Student: What surface does this minibinder cover? The target is an SCP2 sterol-binding domain-containing protein from Actinomycetota.

Target sequence: MAKYLSQEWLDEGRKLSEEFPERPGASARMQYVVTGAPEGDVKYYWVLENGKIQESTLGEDANADFTITTTYDDSKKIQDGELDPNAAFMQGRMKVTGNMGKLMALMPLTQSPEYKAIQEKIRAVTDY

Starting binder: ERLRELARKLKEAVERGASPEEVRRLMDEVYAEFKRTPGEEVEEFLEELVPIMMRGYYYLEQNQ

The predicted pose of the binder on its target:
């Protein structure tokens, strides 16, 4: 079990992603901002290369392609599978800024069954 | 130009409750056209295009 939004939790997600097949061209630097977490706002980022997470780290990435911002409560609902991320975006509960072309190019990956399966595995190791 | 027309068709199909097969076909066409469109030409449309695609994915999720 890894505490949600900890470096250990990020490391588990990256390890689980190693099981994915490569997806050429699915590369981006993705910044996440979670507001209102119990100990304050949490920032972390992923570095994706060809569909696999190469780095997942607490902090800010000066070279981030785009940023996803959610509240802590909504982030838990998304992580638990209670709130569909597309619905969250349409309801204004998940905000995206930055390089929208990179986001558009990644949607076939992030909407894929393989990606959803990894999110389910991450849920199984997540301790709130 | 063509990307905007396809995106509009997709948006309208979702709004009218078209079959999942029609929505998926339109989404495939949008991606194919997106890949053919130079980034400079698509950039001003992306703020409109991304929500349309997310709505399409949500629609397909609910109709599986």

Tutor: A largely helical patch rich in methionine. Binder helix 2 meets target M104 and P108, while helix 4 lies across F89, M90, M100, M104 and M107 and reaches the acidic D84. Residues numbered above 64 here are the target's, and the rest are the binder's. Every structure and binding effect is a computer prediction, not a measurement. Each step is compared with the reference, the best design so far.

Student: What does F34Y/L46K/V50L/E61D do?

Tutor: It underperforms badly in silico, with no reliable placement on the target. Binder F34, L46 and V50 originally cover target M100, G101, M104 and M107, and E61 pairs with target K116. Lysine may suit that nonpolar patch poorly, but no edit is isolated.

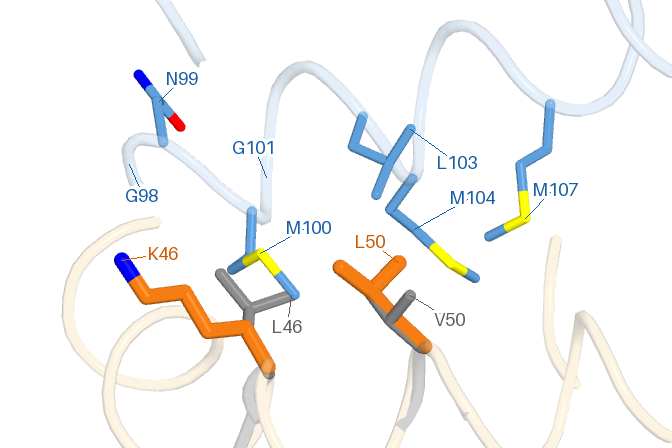
V50L and L46K laid onto the earlier pose near target M100, G101, M104 and M107, with old side chains gray, new ones orange and target residues blue. In every panel, a dashed line is a polar contact in that particular model; the description keeps to bonds found in a majority of the models.

Student: What about M54F?

Tutor: It outperforms the start and becomes the reference. Phenylalanine keeps methionine's contacts with target N86, F89 and M107 and adds M94 and L103, so the broad ring probably fills this hydrophobic hollow better. Binder Y58 also gains target N86, while V50 loses M107.

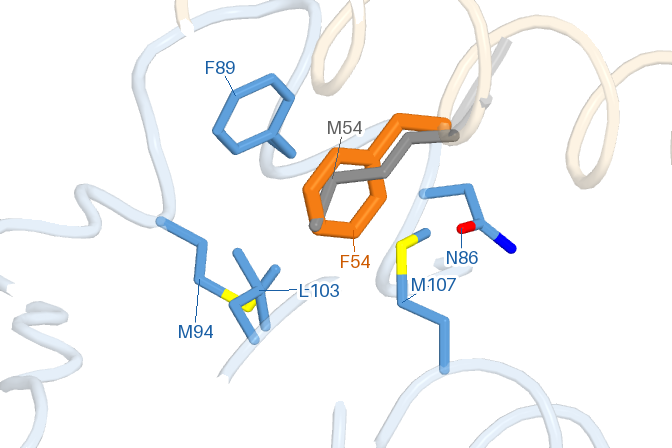
M54F with target N86, F89, M94, L103 and M107.

Student: And F34W/P51F/M53Y/Y58A?

Tutor: That underperforms by a wide margin, and no dependable complex emerges. Side chains grow against target M104, F89 and M107, while Y58 loses the ring that meets D84, N86, A87 and M90. Crowding, lost packing or both could be responsible.

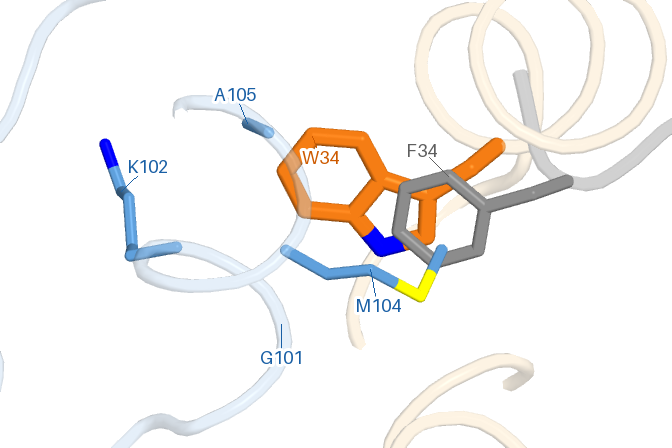
F34W with target G101, K102, M104 and A105.

Student: How does K9E fare?

Tutor: About level with the reference, so K9 stays. Neither side chain at this helix 1 position steadily touches the target, which may be why reversing the charge matters little.

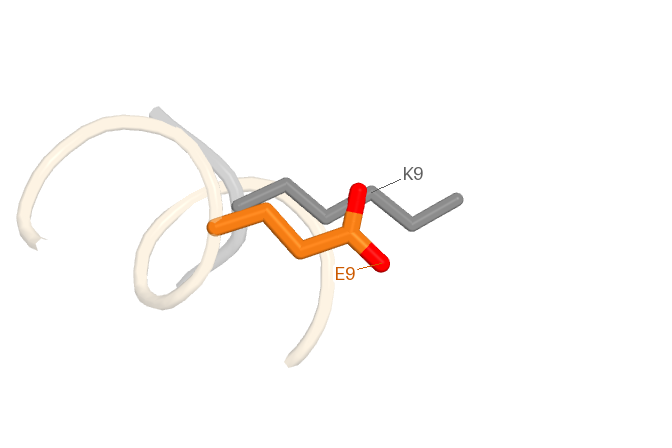
K9E, with no target residue close enough to draw.

Student: What happens with P51V/E61Y?

Tutor: The pair greatly underperforms, leaving the binder's position uncertain. In the reference, P51 rests against target F89, and E61 forms a salt bridge with K116 while lying near the like-charged D84. These contacts don't reveal which edit hurts.

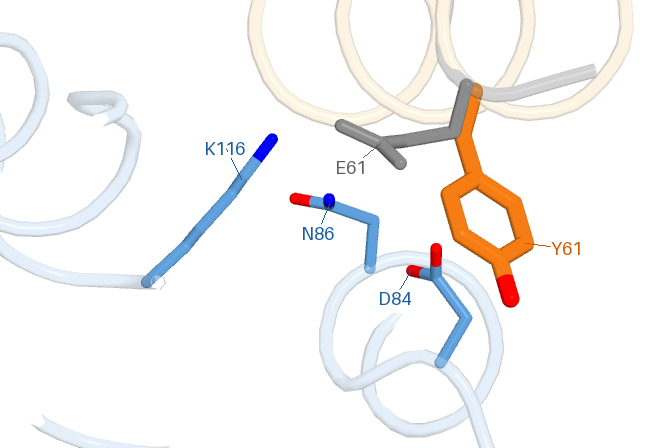
E61Y laid onto the earlier pose near target D84, N86 and K116.

Student: And E15D/Y31F/P51V/E61Y?

Tutor: This outperforms the reference in silico, and all four edits carry forward. F31 keeps tyrosine's contacts with target M104 and P108 and adds M107. V51 still meets F89. Y61 gives up the K116 salt bridge but removes the like-charge pairing, lying against D84, which Y58 releases. Position 15 has no steady contact either way.

Since P51V/E61Y alone does so poorly, E15D, Y31F or both must change the result. Y31F is the likelier contributor, because shedding a hydroxyl should suit a surface of methionine and proline.

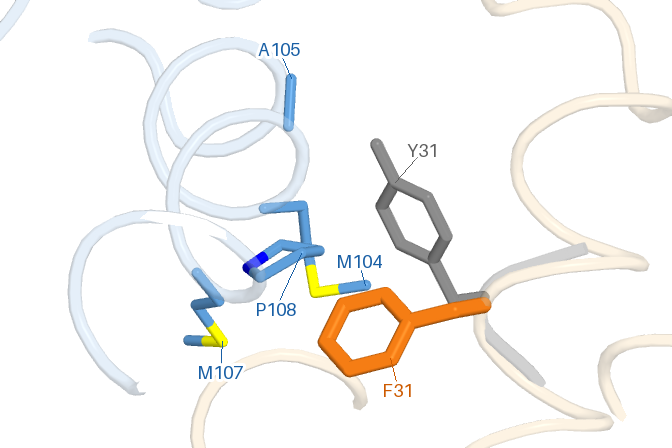
Y31F with target M104, A105, M107 and P108.

Student: What comes of F34W/Y61F?

Tutor: It underperforms heavily and yields no trustworthy pose. Tryptophan may be too bulky where F34 meets target M104, or Y61's hydroxyl may matter beside D84. This step cannot separate the two.

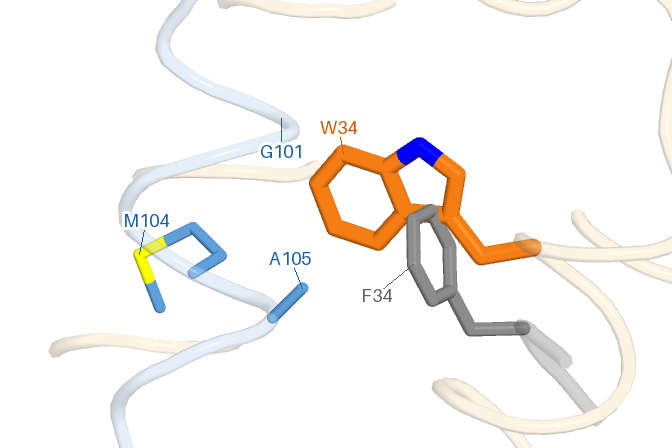
F34W with target G101, M104 and A105.

Student: How about L49Y?

Tutor: It also underperforms by far. Tyrosine touches target M104 as leucine does, but binder F31 loses M104 and M107, and V50 loses L103. The larger side chain seems to keep its own contact at its neighbors' expense.

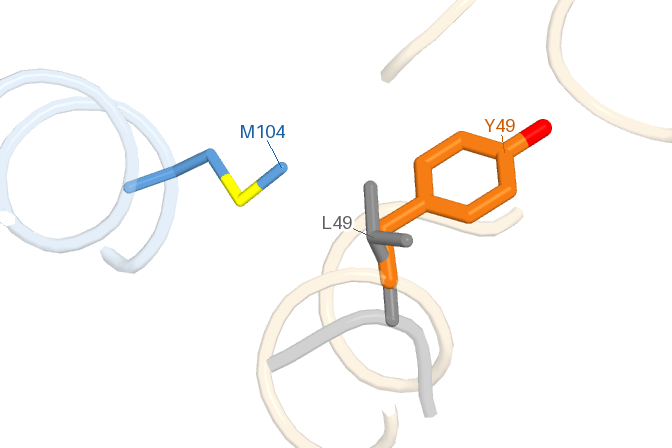
L49Y with target M104.

Student: What does R55V do?

Tutor: The design underperforms sharply. R55 lies against target M90, whereas valine only grazes M104 in a different binding arrangement. Arginine's long carbon stem probably supplies packing that short, branched valine cannot.

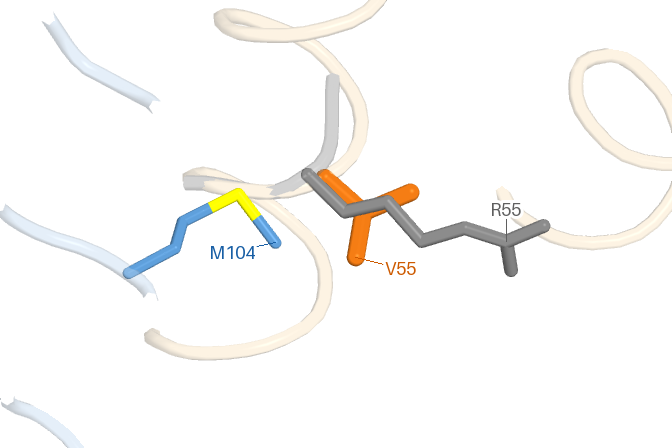
R55V near target M104, with the old binder laid onto the new pose.

Student: And L46D/V50S/F54M/Y58Q?

Tutor: This set underperforms severely, with no credible placement. Charged or polar groups replace L46 and V50 against the patch around target M100, and the rings at 54 and 58 disappear from around N86. Lost hydrophobic packing is a plausible cause, though each edit's share is unknown.

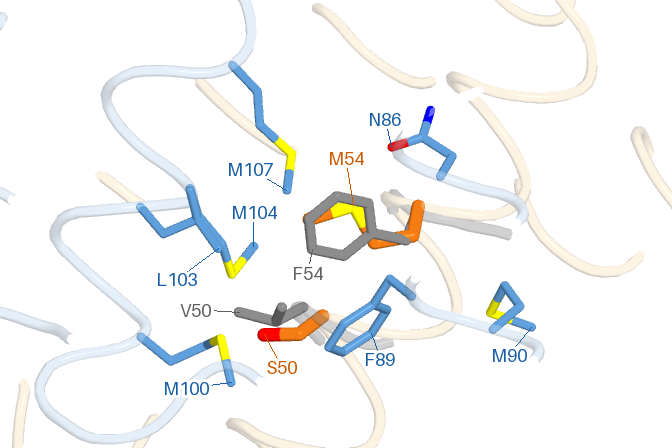
F54M and V50S with target N86, F89, M100, L103 and M107.

Student: What about F31I?

Tutor: It greatly underperforms in silico. Phenylalanine spans target M104, M107 and P108, but isoleucine merely brushes M90, with the binder sitting differently. Being hydrophobic is apparently not enough here, and the ring's shape and reach may matter.

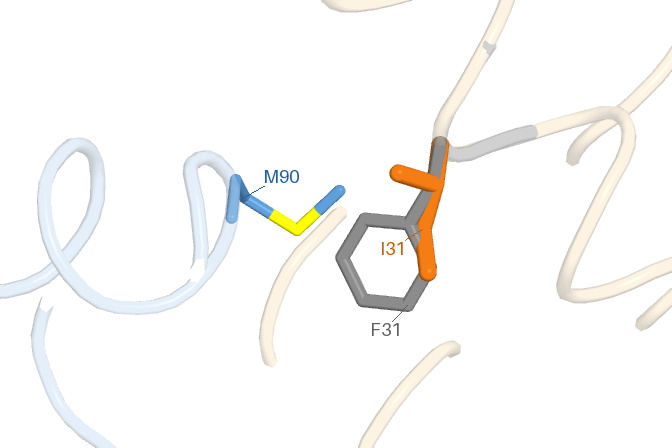
F31I near target M90, with the old binder laid onto the new pose.

Student: How does F31H/V51A fare?

Tutor: It underperforms by a large margin, again in an altered pose. Residue 31 leaves the M104 patch to touch target M90 and hydrogen-bond to its backbone, while residue 51 moves from F89 to M107. Histidine's polar ring may suit the original patch poorly, though the smaller alanine could contribute too.

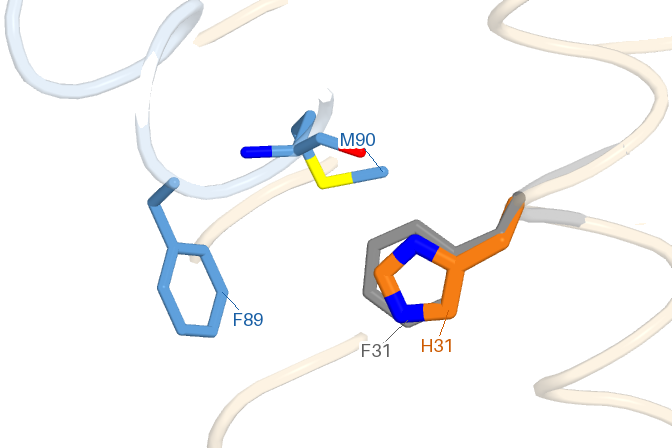
F31H near target F89 and M90, with the old binder laid onto the new pose.

Student: And F34S/L46M/E47V/Y61R?

Tutor: The combination underperforms badly and cannot be placed reliably. It removes rings from target M104 and D84, replaces the leucine against M100 and G101, and changes E47, which hardly reaches M100. The lost rings are reasonable suspects, but neither is isolated.

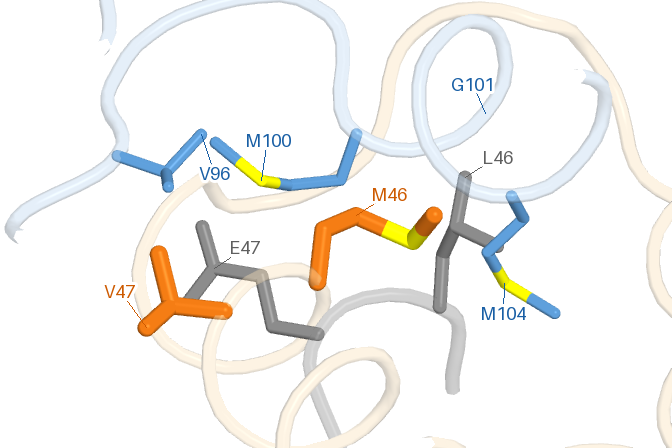
L46M and E47V with target V96, M100, G101 and M104.

Student: What happens with K35A/G56S?

Tutor: The pair outperforms the reference, and both edits are kept. Neither position has a lasting target contact before or after, so contacts don't explain the gain. Alanine and serine generally favor helices more than lysine and glycine, respectively, so a steadier fold is one possibility.

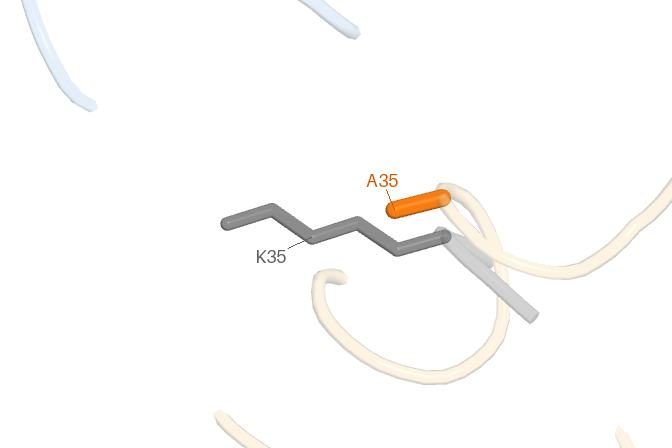
K35A, with no target residue near enough to show.

Student: What does Y61R do?

Tutor: It underperforms drastically, giving no reliable complex. Arginine might seem a natural partner for target D84, but the tyrosine's packing there appears more useful. Repulsion from target K116 is also conceivable.

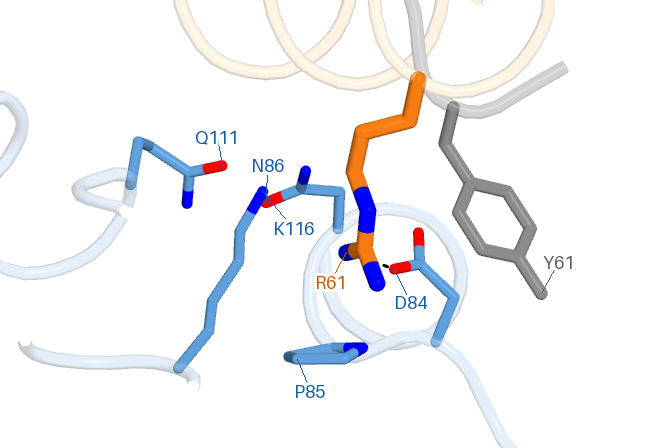
Y61R with target D84, P85, N86, Q111 and K116.

Student: And R55K?

Tutor: It roughly ties with the reference, which keeps R55. Lysine lies against target M90 just as arginine does. Together with R55V, this suggests that a long, positively charged side chain serves here, without needing arginine's particular tip.

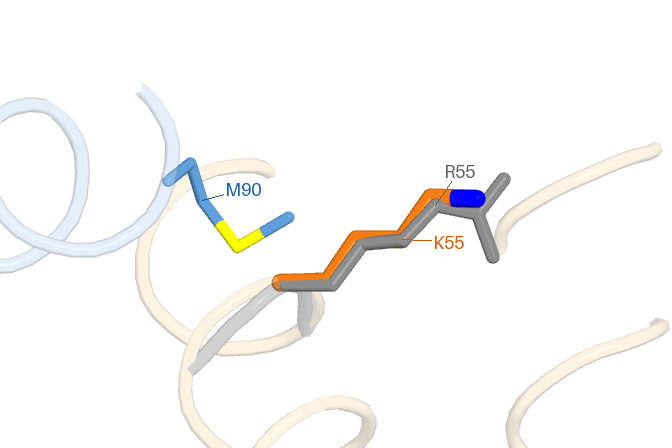
R55K with target M90.

Student: How about F31W/F34Y/L49V/F54A?

Tutor: That underperforms by far. W31 and V49 retain their positions' target partners, and Y58 gains D84. However, Y34 loses target G101, and A54 keeps only N86 and F89, losing M94, L103 and M107. Emptying that hollow is a likely cost, although the other edits may share the blame.

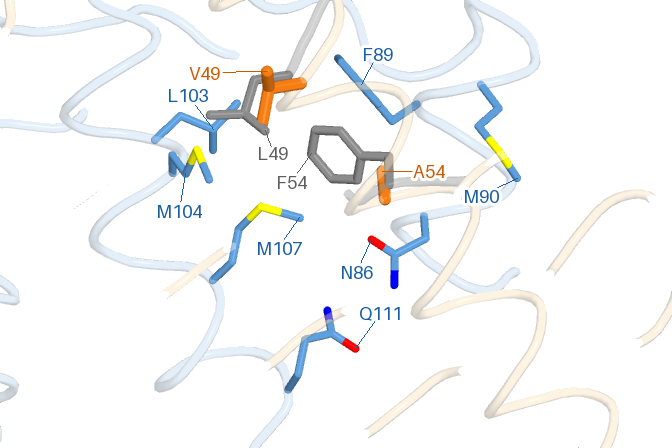
F54A and L49V with target N86, F89, L103, M104 and M107.

Student: What comes of E1N?

Tutor: It outperforms the reference in silico and is kept. Neither glutamate nor asparagine in this terminal loop steadily touches the target, so the contacts leave the gain unexplained.

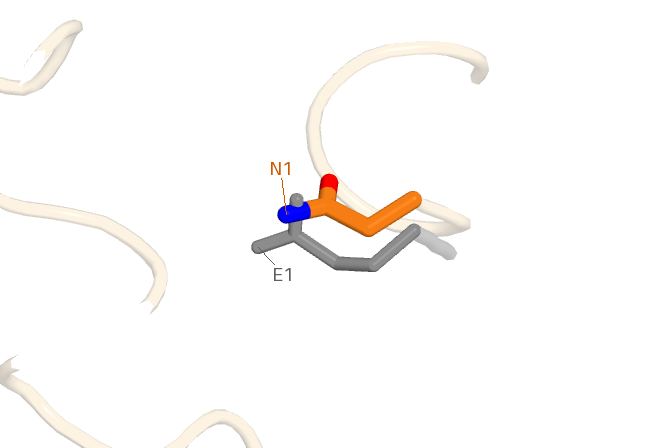
E1N, with no target residue within drawing range.

Student: Which design is best overall?

Tutor: The one carrying E1N/E15D/Y31F/K35A/P51V/M54F/G56S/E61Y. It far outperforms the start in silico, and its interface is predicted with confidence.

Final binder: NRLRELARKLKEAVDRGASPEEVRRLMDEVFAEFARTPGEEVEEFLEELVVIMFRSYYYLYQNQ

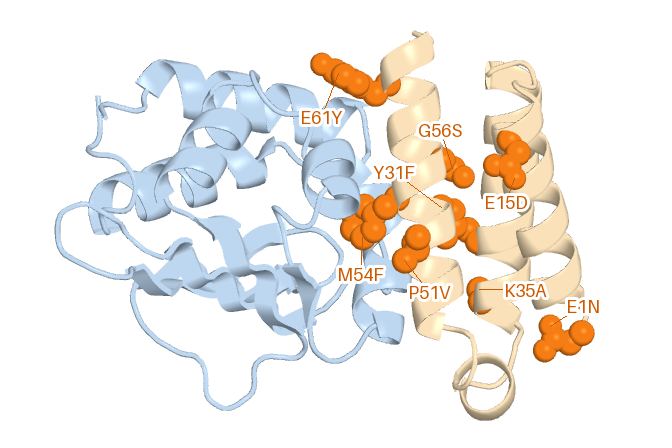
The whole final complex, with the target pale blue, the binder pale orange and side chains that differ from the start as orange spheres.

Student: So what does this target want from a binder?

Tutor: The predictions favor closely fitted hydrophobic side chains over its methionines. The clearest cases are phenylalanine at binder position 54, reaching target F89, M94, L103 and M107, and phenylalanine at 31, across M104, M107 and P108. Binder F34, L46, L49, V50 and M53 cover the stretch from target M100 to M107, and V51 meets F89, though of these only position 49 is edited alone.

Around that core, they favor a long arginine or lysine at 55 against target M90 and, in this background, tyrosine at 61 against D84. Binder Y57 and Y58 add packing around target N86.

They disfavor isoleucine at 31, tyrosine at 49, valine at 55 and arginine at 61. Combinations that put charge at 46, replace F34 or shrink F54 also do poorly, with individual blame less certain. Edits away from the interface can improve predicted binding, and the same edits can fare differently in different company, so the predictions favor judging each combination as a whole.